# Editing a minibinder against bacterial valyl-tRNA synthetase

The target was bacterial valyl-tRNA synthetase, possibly a single domain of it.

Target sequence: MADDLGSDAPHLPTPAQIEAYGNGGFRFGGMSHRGSLLCFPDGMWAWPVASMADVSERTLAQVFARGETLDVFLIGAGRDPALLPQRLRALFHDHSISVDVMTTGAAVRTYNVLLAENRRAGVGLIAVD

Starting minibinder: DDDEYDDEDDDEDYEFTLRASAYNYRRGERKRRTFKAYYFAEWQKGRYTVREIIRKQKRYIREYFRDKGYEDIEIEVEKRRLRR

Modelled complex:
């Protein structure tokens, strides 16, 4: 059972379409969020990641904790494409989660499609200006 | 809602803490959840009011609980001005 009291509180208890991005944030569910965003089938959270350099086993802990409930996880790496370190790819493989890394804009568009299809998908979106 | 704040100065930035509690009579179970939402005037003024954001967030939370079979949904909202 998710324990909102032991960590950062989520923004929403369900995912919502990402309506806009840029200026260091995202708009969804009518609200605005400054910073990077982490979304799952069970909600939306702030993500304390400013660049791909901050992506690690620790900052992906919520992803791996969801293991078998999640089929695919997208990473919006910012303005430019980026590579995911092989060690982290192995962790995704070990949890049976497909991982794709792309620009933040591509990740938003892809996530919105997967959400509309009711897919068991998550996304980590690094904010861009 | 004792914590609801009526000041709707749309020129300010706010953090909202929404504390929800609901009960499922079939399971005999109470569930509590806390959410954070934000209003940033630079990005949202003219598009939404503070009141509309709070109501929209409450609607998301109520729909979530109802879909899970929960009733007696209570949502307390704490509004905190953010400094620039």
């Amino acid at each position: 059972m998710a324990d909102d009291l032991g960590s950062d509180a989520p923004h929403l208890p369900t995912p919502a379409q990402i309506e806009a991005y840029g200026n260091g944030g995202f708009r969804f569910g009518g609200m605005s969020h400054r910073g990077s965003l982490l979304c799952f089938p069970d909600g939306m959270w702030a993500w304390p990641v400013a660049s791909m350099a901050d992506v690690s086993e620790r900052t992906l802990a919520q992803v791996f904790a969801r293991g078998e409930t999640l089929d695919v996880f997208l990473i919006g790496a910012g303005r430019d494409p980026a590579l995911l370190p092989q060690r982290l790819r192995a962790l995704f493989h070990d949890h049976s989660i497909s991982v794709d890394v792309m620009t933040t804009g591509a990740a938003v568009r892809t996530y919105n499609v997967l959400l509309a299809e009711n897919r068991r998908a998550g996304v980590g979106l690094i904010a861009v200006d | 809602d004792d914590d609801e704040y009526d000041d709707e100065d749309d020129d300010e930035d706010y953090e909202f803490t929404l504390r929800a509690s609901a009960y499922n009579y079939r399971r005999g179970e109470r569930k509590r959840r806390t959410f954070k939402a934000y209003y940033f005037a630079e990005w949202q003024k003219g598009r939404y009011t503070v009141r509309e954001i709070i109501r929209k967030q409450k609607r998301y939370i109520r729909e979530y609980f109802r879909d899970k079979g929960y009733e007696d949904i209570e949502i307390e909202v704490e509004k905190r001005r953010l400094r620039r």

All structures and binding outcomes here are model predictions, and experiments might tell a different story.

## Round 1

The binder's first edits were phenylalanine 40 to isoleucine and glutamate 42 to methionine. In their loop, Phe40 lay against the target's Ser32 and Arg34, while Glu42 grazed Arg34.

The variant ranked far worse than the starting design, our initial reference, and could not be placed reliably. Losing an aromatic face or a negative charge beside the arginine could have been responsible.

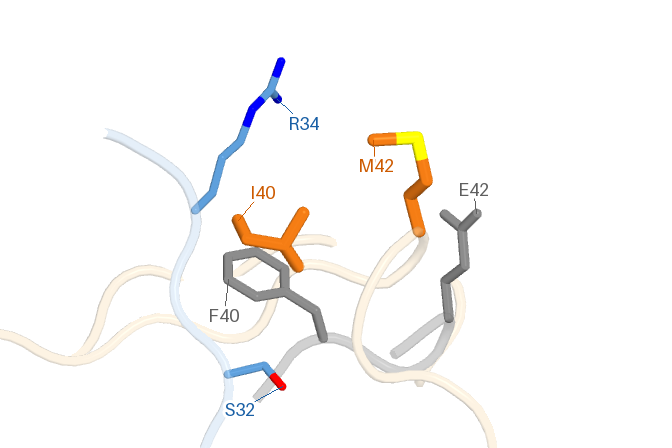
Phenylalanine 40 to isoleucine and glutamate 42 to methionine near Ser32 and Arg34, with old side chains gray, new ones orange and target residues blue. The close-ups each come from a single predicted structure, whose polar contacts are dashed; the text follows the consensus of the predictions, so the two can differ.

## Round 2

Aspartate 13 to methionine came with tyrosine 38 to histidine. Asp13 skimmed the target's Arg34, and Tyr38, on the binder's second strand, contacted the target's His11 and Met31.

The pair was predicted to be severely damaging, leaving no trustworthy pose. Histidine's smaller, more polar ring may have covered Met31 poorly, though neither edit was tested alone.

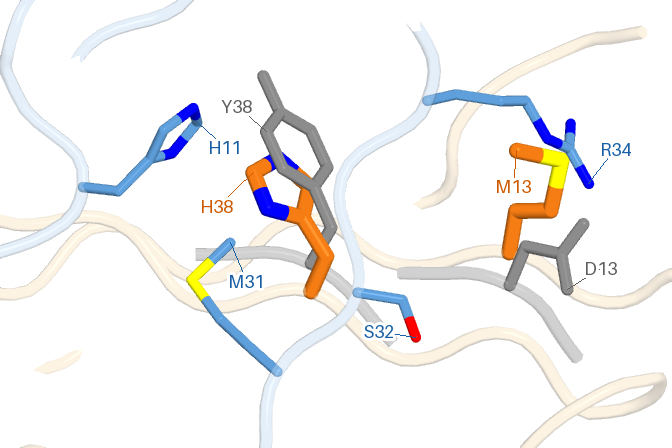
Tyrosine 38 to histidine and aspartate 13 to methionine, overlaid on the earlier pose by target His11, Met31, Ser32 and Arg34.

## Round 3

The binder's second helix received isoleucine 53 to methionine and tyrosine 64 to histidine. The old residues rested on the target's Gly30 and Pro13, respectively.

The modelled interaction got much stronger, and this became the reference. Met53 reached the target's Met31, His64 stayed on Pro13, and binder Trp43 picked up the target's Gly22 and Phe26. Flexible methionine may have fitted its nonpolar neighbor better than branched isoleucine, but the credit belonged to the pair.

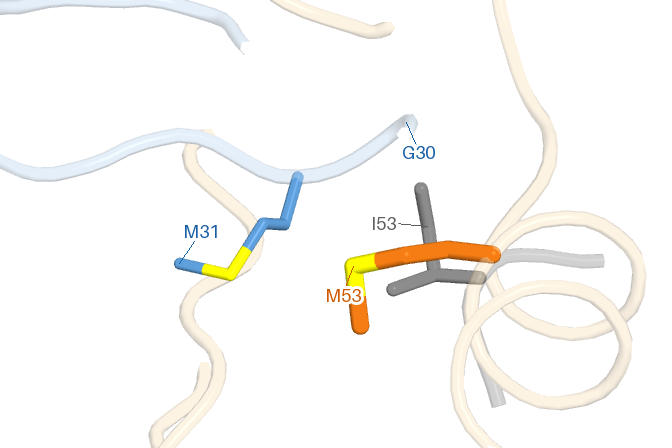
Isoleucine 53 to methionine beside target Gly30 and Met31.

## Round 4

Next came lysine 31 to glutamate and glutamine 44 to valine. Lys31 had no lasting target contact, while loop residue Gln44 touched the target's Met31 and hydrogen-bonded to Ser32 and the Gly30 backbone.

Predicted affinity was lower. Glu31 found no partner, and Val44 only brushed the target's Arg27 and Ser32. Valine's side chain cannot form hydrogen bonds, a plausible cause. Binder Glu42 also lost a salt bridge to target Arg34.

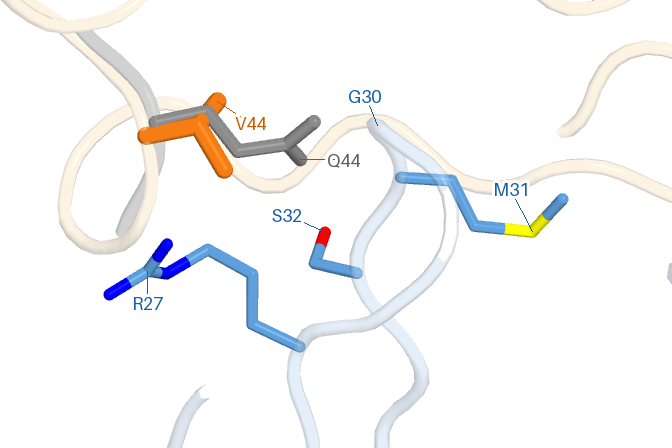
Glutamine 44 to valine among target Arg27, Gly30, Met31 and Ser32.

## Round 5

Arginine 30 to tyrosine and lysine 31 to tyrosine changed two residues on the binder's second strand, neither steadily touching the target.

This design underperformed in silico. Neither tyrosine engaged the target, so the contacts did not explain the drop.

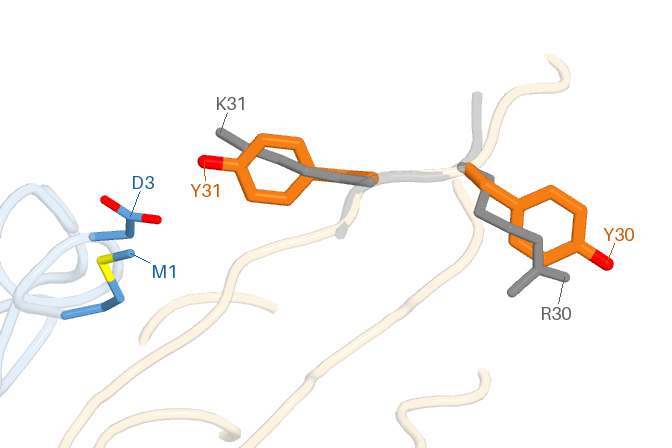
Arginine 30 to tyrosine and lysine 31 to tyrosine, shown with target Met1 and Asp3.

## Round 6

Phenylalanine 35 to leucine was paired with methionine 53 to asparagine. On the second strand, Phe35 spanned the target's Pro10, His11, Leu12 and Pro13; Met53 met the target's Met31.

The result ranked far worse, with no dependable pose. Aromatic rings stack well on prolines and asparagine is a polar substitute for methionine, so either edit could have weakened nonpolar packing.

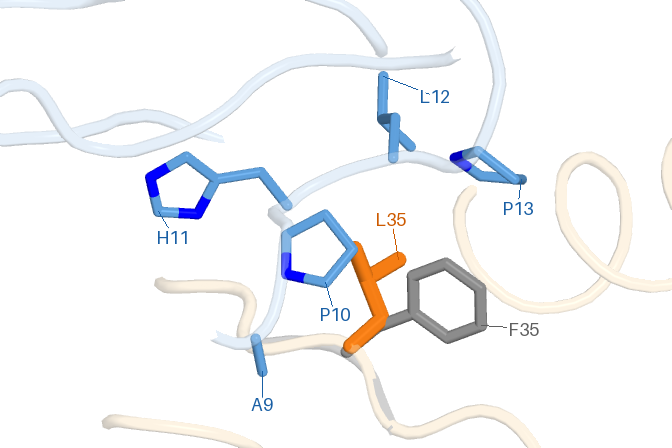
Phenylalanine 35 to leucine, superimposed on the earlier pose along target Ala9 to Pro13.

## Round 7

Phenylalanine 35 to leucine returned, now with methionine 53 to leucine, replacing the same contacts with the target's proline-rich loop and Met31.

Again the variant fell far behind in silico and had no convincing placement. Keeping position 53 hydrophobic brought no rescue, which cast suspicion on the shared loss of Phe35.

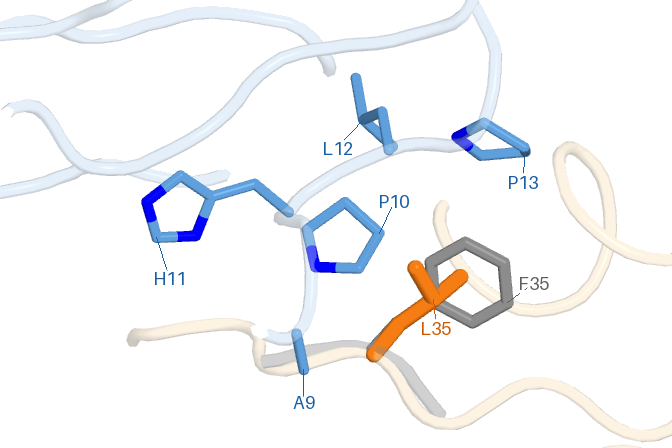
Phenylalanine 35 to leucine, laid onto the earlier pose beside target Pro10, His11, Leu12 and Pro13.

## Round 8

The edits were arginine 32 to lysine and arginine 47 to tryptophan. Arg32 had no stable partner, and loop residue Arg47 sat against the target's similarly charged Arg27.

The ranking hardly moved, and the reference stayed. Lys32 grazed the target's Asp4, while Trp47 spread across its Glu19, Arg27, Phe28, Gly30 and Met31. Binder Gln57 lost touch with Met31, but the contacts did not show why broader coverage and less charge repulsion earned nothing.

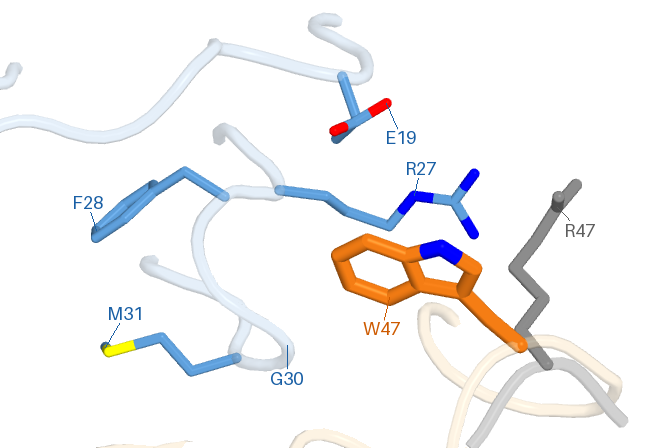
Arginine 47 to tryptophan amid target Glu19, Arg27, Phe28, Gly30 and Met31.

## Round 9

Tryptophan 43 to leucine accompanied lysine 56 to isoleucine. Loop residue Trp43 covered the target's Gly22, Asn23, Gly25, Phe26 and Ser32; helical Lys56 leaned on its Gly29.

The combination ranked better and became the reference. Leu43 contacted the target's Asn23, Ser32 and Arg34 and made a backbone hydrogen bond with Arg27, while Ile56 settled on Gly30. Binder Phe40 gained a backbone hydrogen bond with Ser32. A smaller residue may have let the loop sit closer, or isoleucine may have suited the exposed glycine backbone.

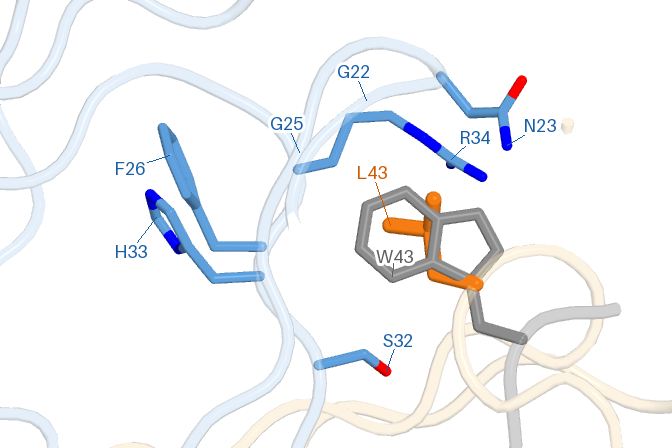
Tryptophan 43 to leucine near target Gly22, Asn23, Gly25, Phe26, Ser32 and Arg34.

## Round 10

Aspartate 13 to leucine and lysine 31 to phenylalanine replaced, respectively, a glancing contact with target Arg34 and a residue without a steady partner.

The modelled interaction got weaker. Neither newcomer held onto the target, and binder Phe40 and Leu43 lost contact with target His33 and Ser32, respectively. Removing a negative charge near Arg34 may have loosened that region.

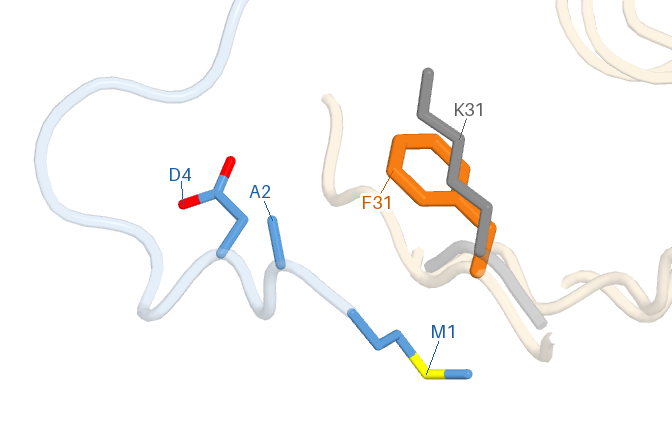
Lysine 31 to phenylalanine, shown with target Met1, Ala2 and Asp4.

## Round 11

Lysine 31 to tyrosine was combined with lysine 36 to glutamine. Lys31 was unengaged, whereas Lys36 formed backbone hydrogen bonds with the target's Pro10 and His11.

Both were predicted to be tolerated, without displacing the reference. Tyr31 remained unengaged; Gln36 kept both bonds and touched the target's Ala9. Bonds made through the backbone probably depended little on the side chain.

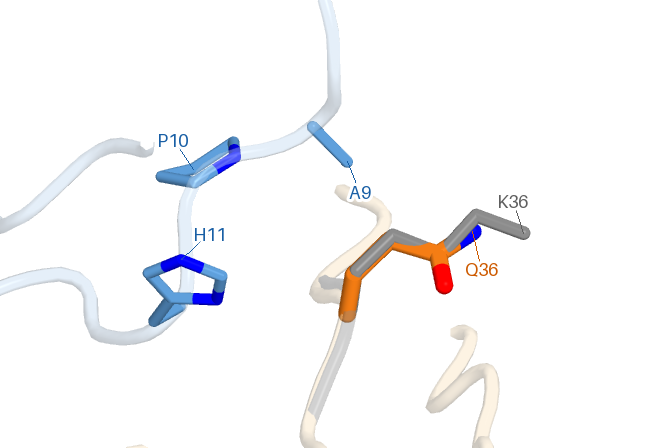
Lysine 36 to glutamine beside target Ala9, Pro10 and His11.

## Round 12

Tyrosine 48 to asparagine and histidine 64 to valine replaced rings lying on the target's Gly30 and Pro13, respectively.

Predicted affinity fell. Asn48 hydrogen-bonded to the Gly30 backbone, and Val64 touched Pro13 and Thr14, while binder Tyr60 lost the target's Ala16. Flat rings may have covered glycine and proline better than these smaller groups did.

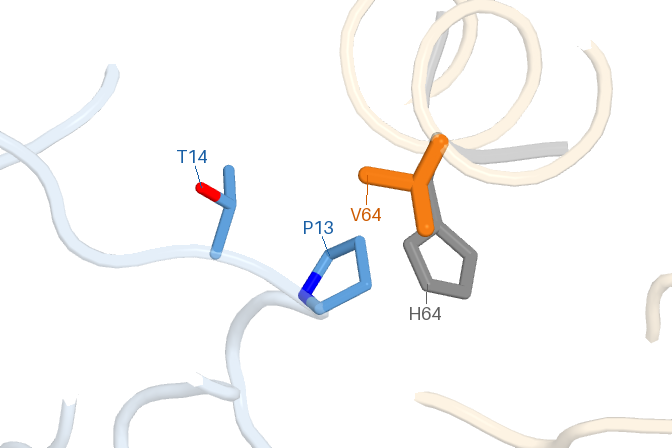
Histidine 64 to valine by target Pro13 and Thr14.

## Round 13

This round made arginine 33 to tyrosine and methionine 53 to leucine. Arg33 contacted the target's Asp4 and Pro13, and Met53 its Gly30 and Met31.

The variant ranked level with the reference and was not kept. Tyr33 made no steady contact, suggesting that Arg33 was dispensable. Leu53 preserved both of methionine's contacts, further implicating the loss of Phe35 in round 7.

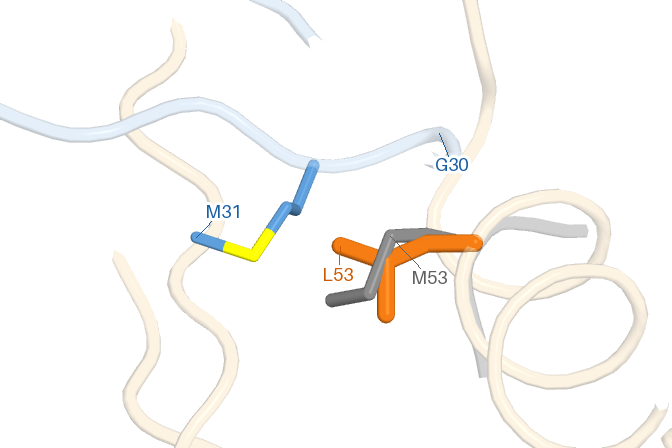
Methionine 53 to leucine against target Gly30 and Met31.

## Round 14

Leucine 43 to valine came with arginine 47 to glutamine. Leu43 touched the target's Asn23, Ser32 and Arg34 and backbone-bonded with Arg27, which Arg47 only grazed.

The design ranked worse. Gln47 hydrogen-bonded to Arg27, but Val43 was left touching only that residue. Valine was probably too short to bridge the surface that leucine had covered.

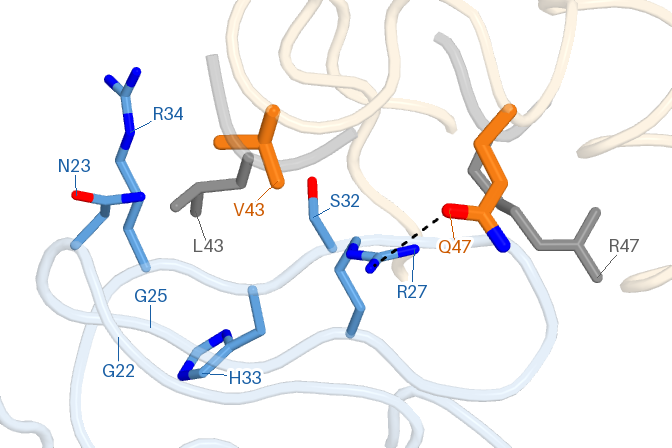
Leucine 43 to valine and arginine 47 to glutamine near target Asn23, Arg27, Ser32 and Arg34.

## Round 15

The edits were phenylalanine 35 to arginine and tyrosine 60 to phenylalanine. Phe35 lay on the target's Pro10, Leu12 and Pro13, and helical Tyr60 on its Leu12, Ala16 and Gly29.

The pair underperformed badly in silico, yielding no credible pose. Putting a charge on that nonpolar patch seemed the likelier cause, although Tyr60's hydroxyl could also have mattered.

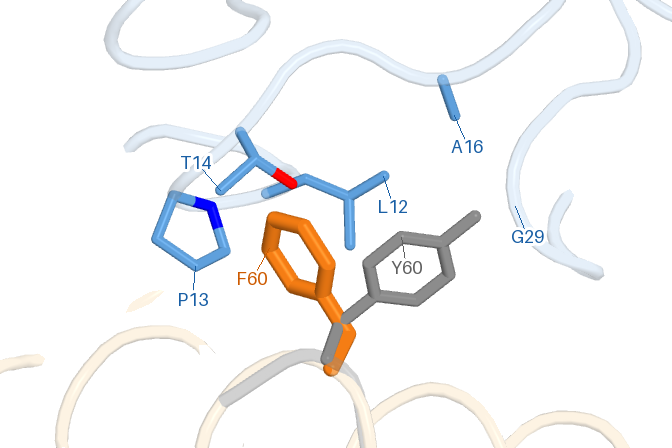
Tyrosine 60 to phenylalanine, overlaid on the earlier pose near target Leu12, Pro13, Ala16 and Gly29.

## Round 16

Arginine 47 to lysine and isoleucine 61 to valine altered faint contacts with the target's Arg27 and Pro13, respectively.

Predicted affinity was essentially unchanged, so the reference stood. Lys47 rested against Arg27, and Val61 had no lasting contact. Both conservative swaps apparently affected only the interface's margins.

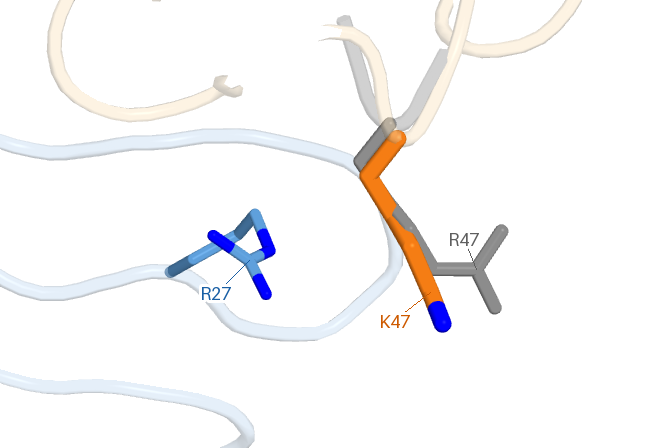
Arginine 47 to lysine beside target Arg27.

## What the predictions favored

The best design came from round 9, carrying Leu43, Met53, Ile56 and His64. It ranked far better than the start, with a confidently predicted interface.

Final sequence: DDDEYDDEDDDEDYEFTLRASAYNYRRGERKRRTFKAYYFAELQKGRYTVREMIRIQKRYIREHFRDKGYEDIEIEVEKRRLRR

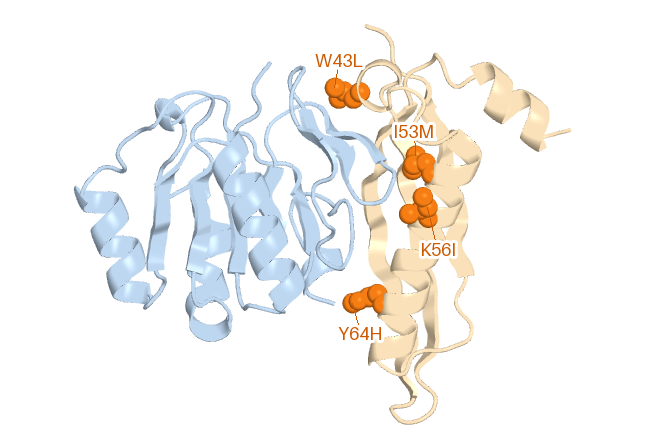
The final complex, with the target pale blue, the binder pale orange and side chains changed from the start as orange spheres.

Along the target's Pro10 to Pro13 loop, the predictions favored binder rings: Phe35 above all, supported by Tyr38, Tyr60 and His64. Position 36 supplied backbone hydrogen bonds with either lysine or glutamine.

Around the target's Gly29 to Arg34, they favored aromatic Phe40 and Tyr48, hydrogen-bonding Gln44, medium-sized Leu43, and nonpolar side chains at 53 (methionine or leucine) and 56 (isoleucine).

Because edits came in pairs, these preferences remained inferences. The models argued against replacing Phe35, putting valine at 43 or 44, or removing the acidic residues near target Arg34. Extra contacts alone, as with binder Trp47, did not guarantee a predicted gain.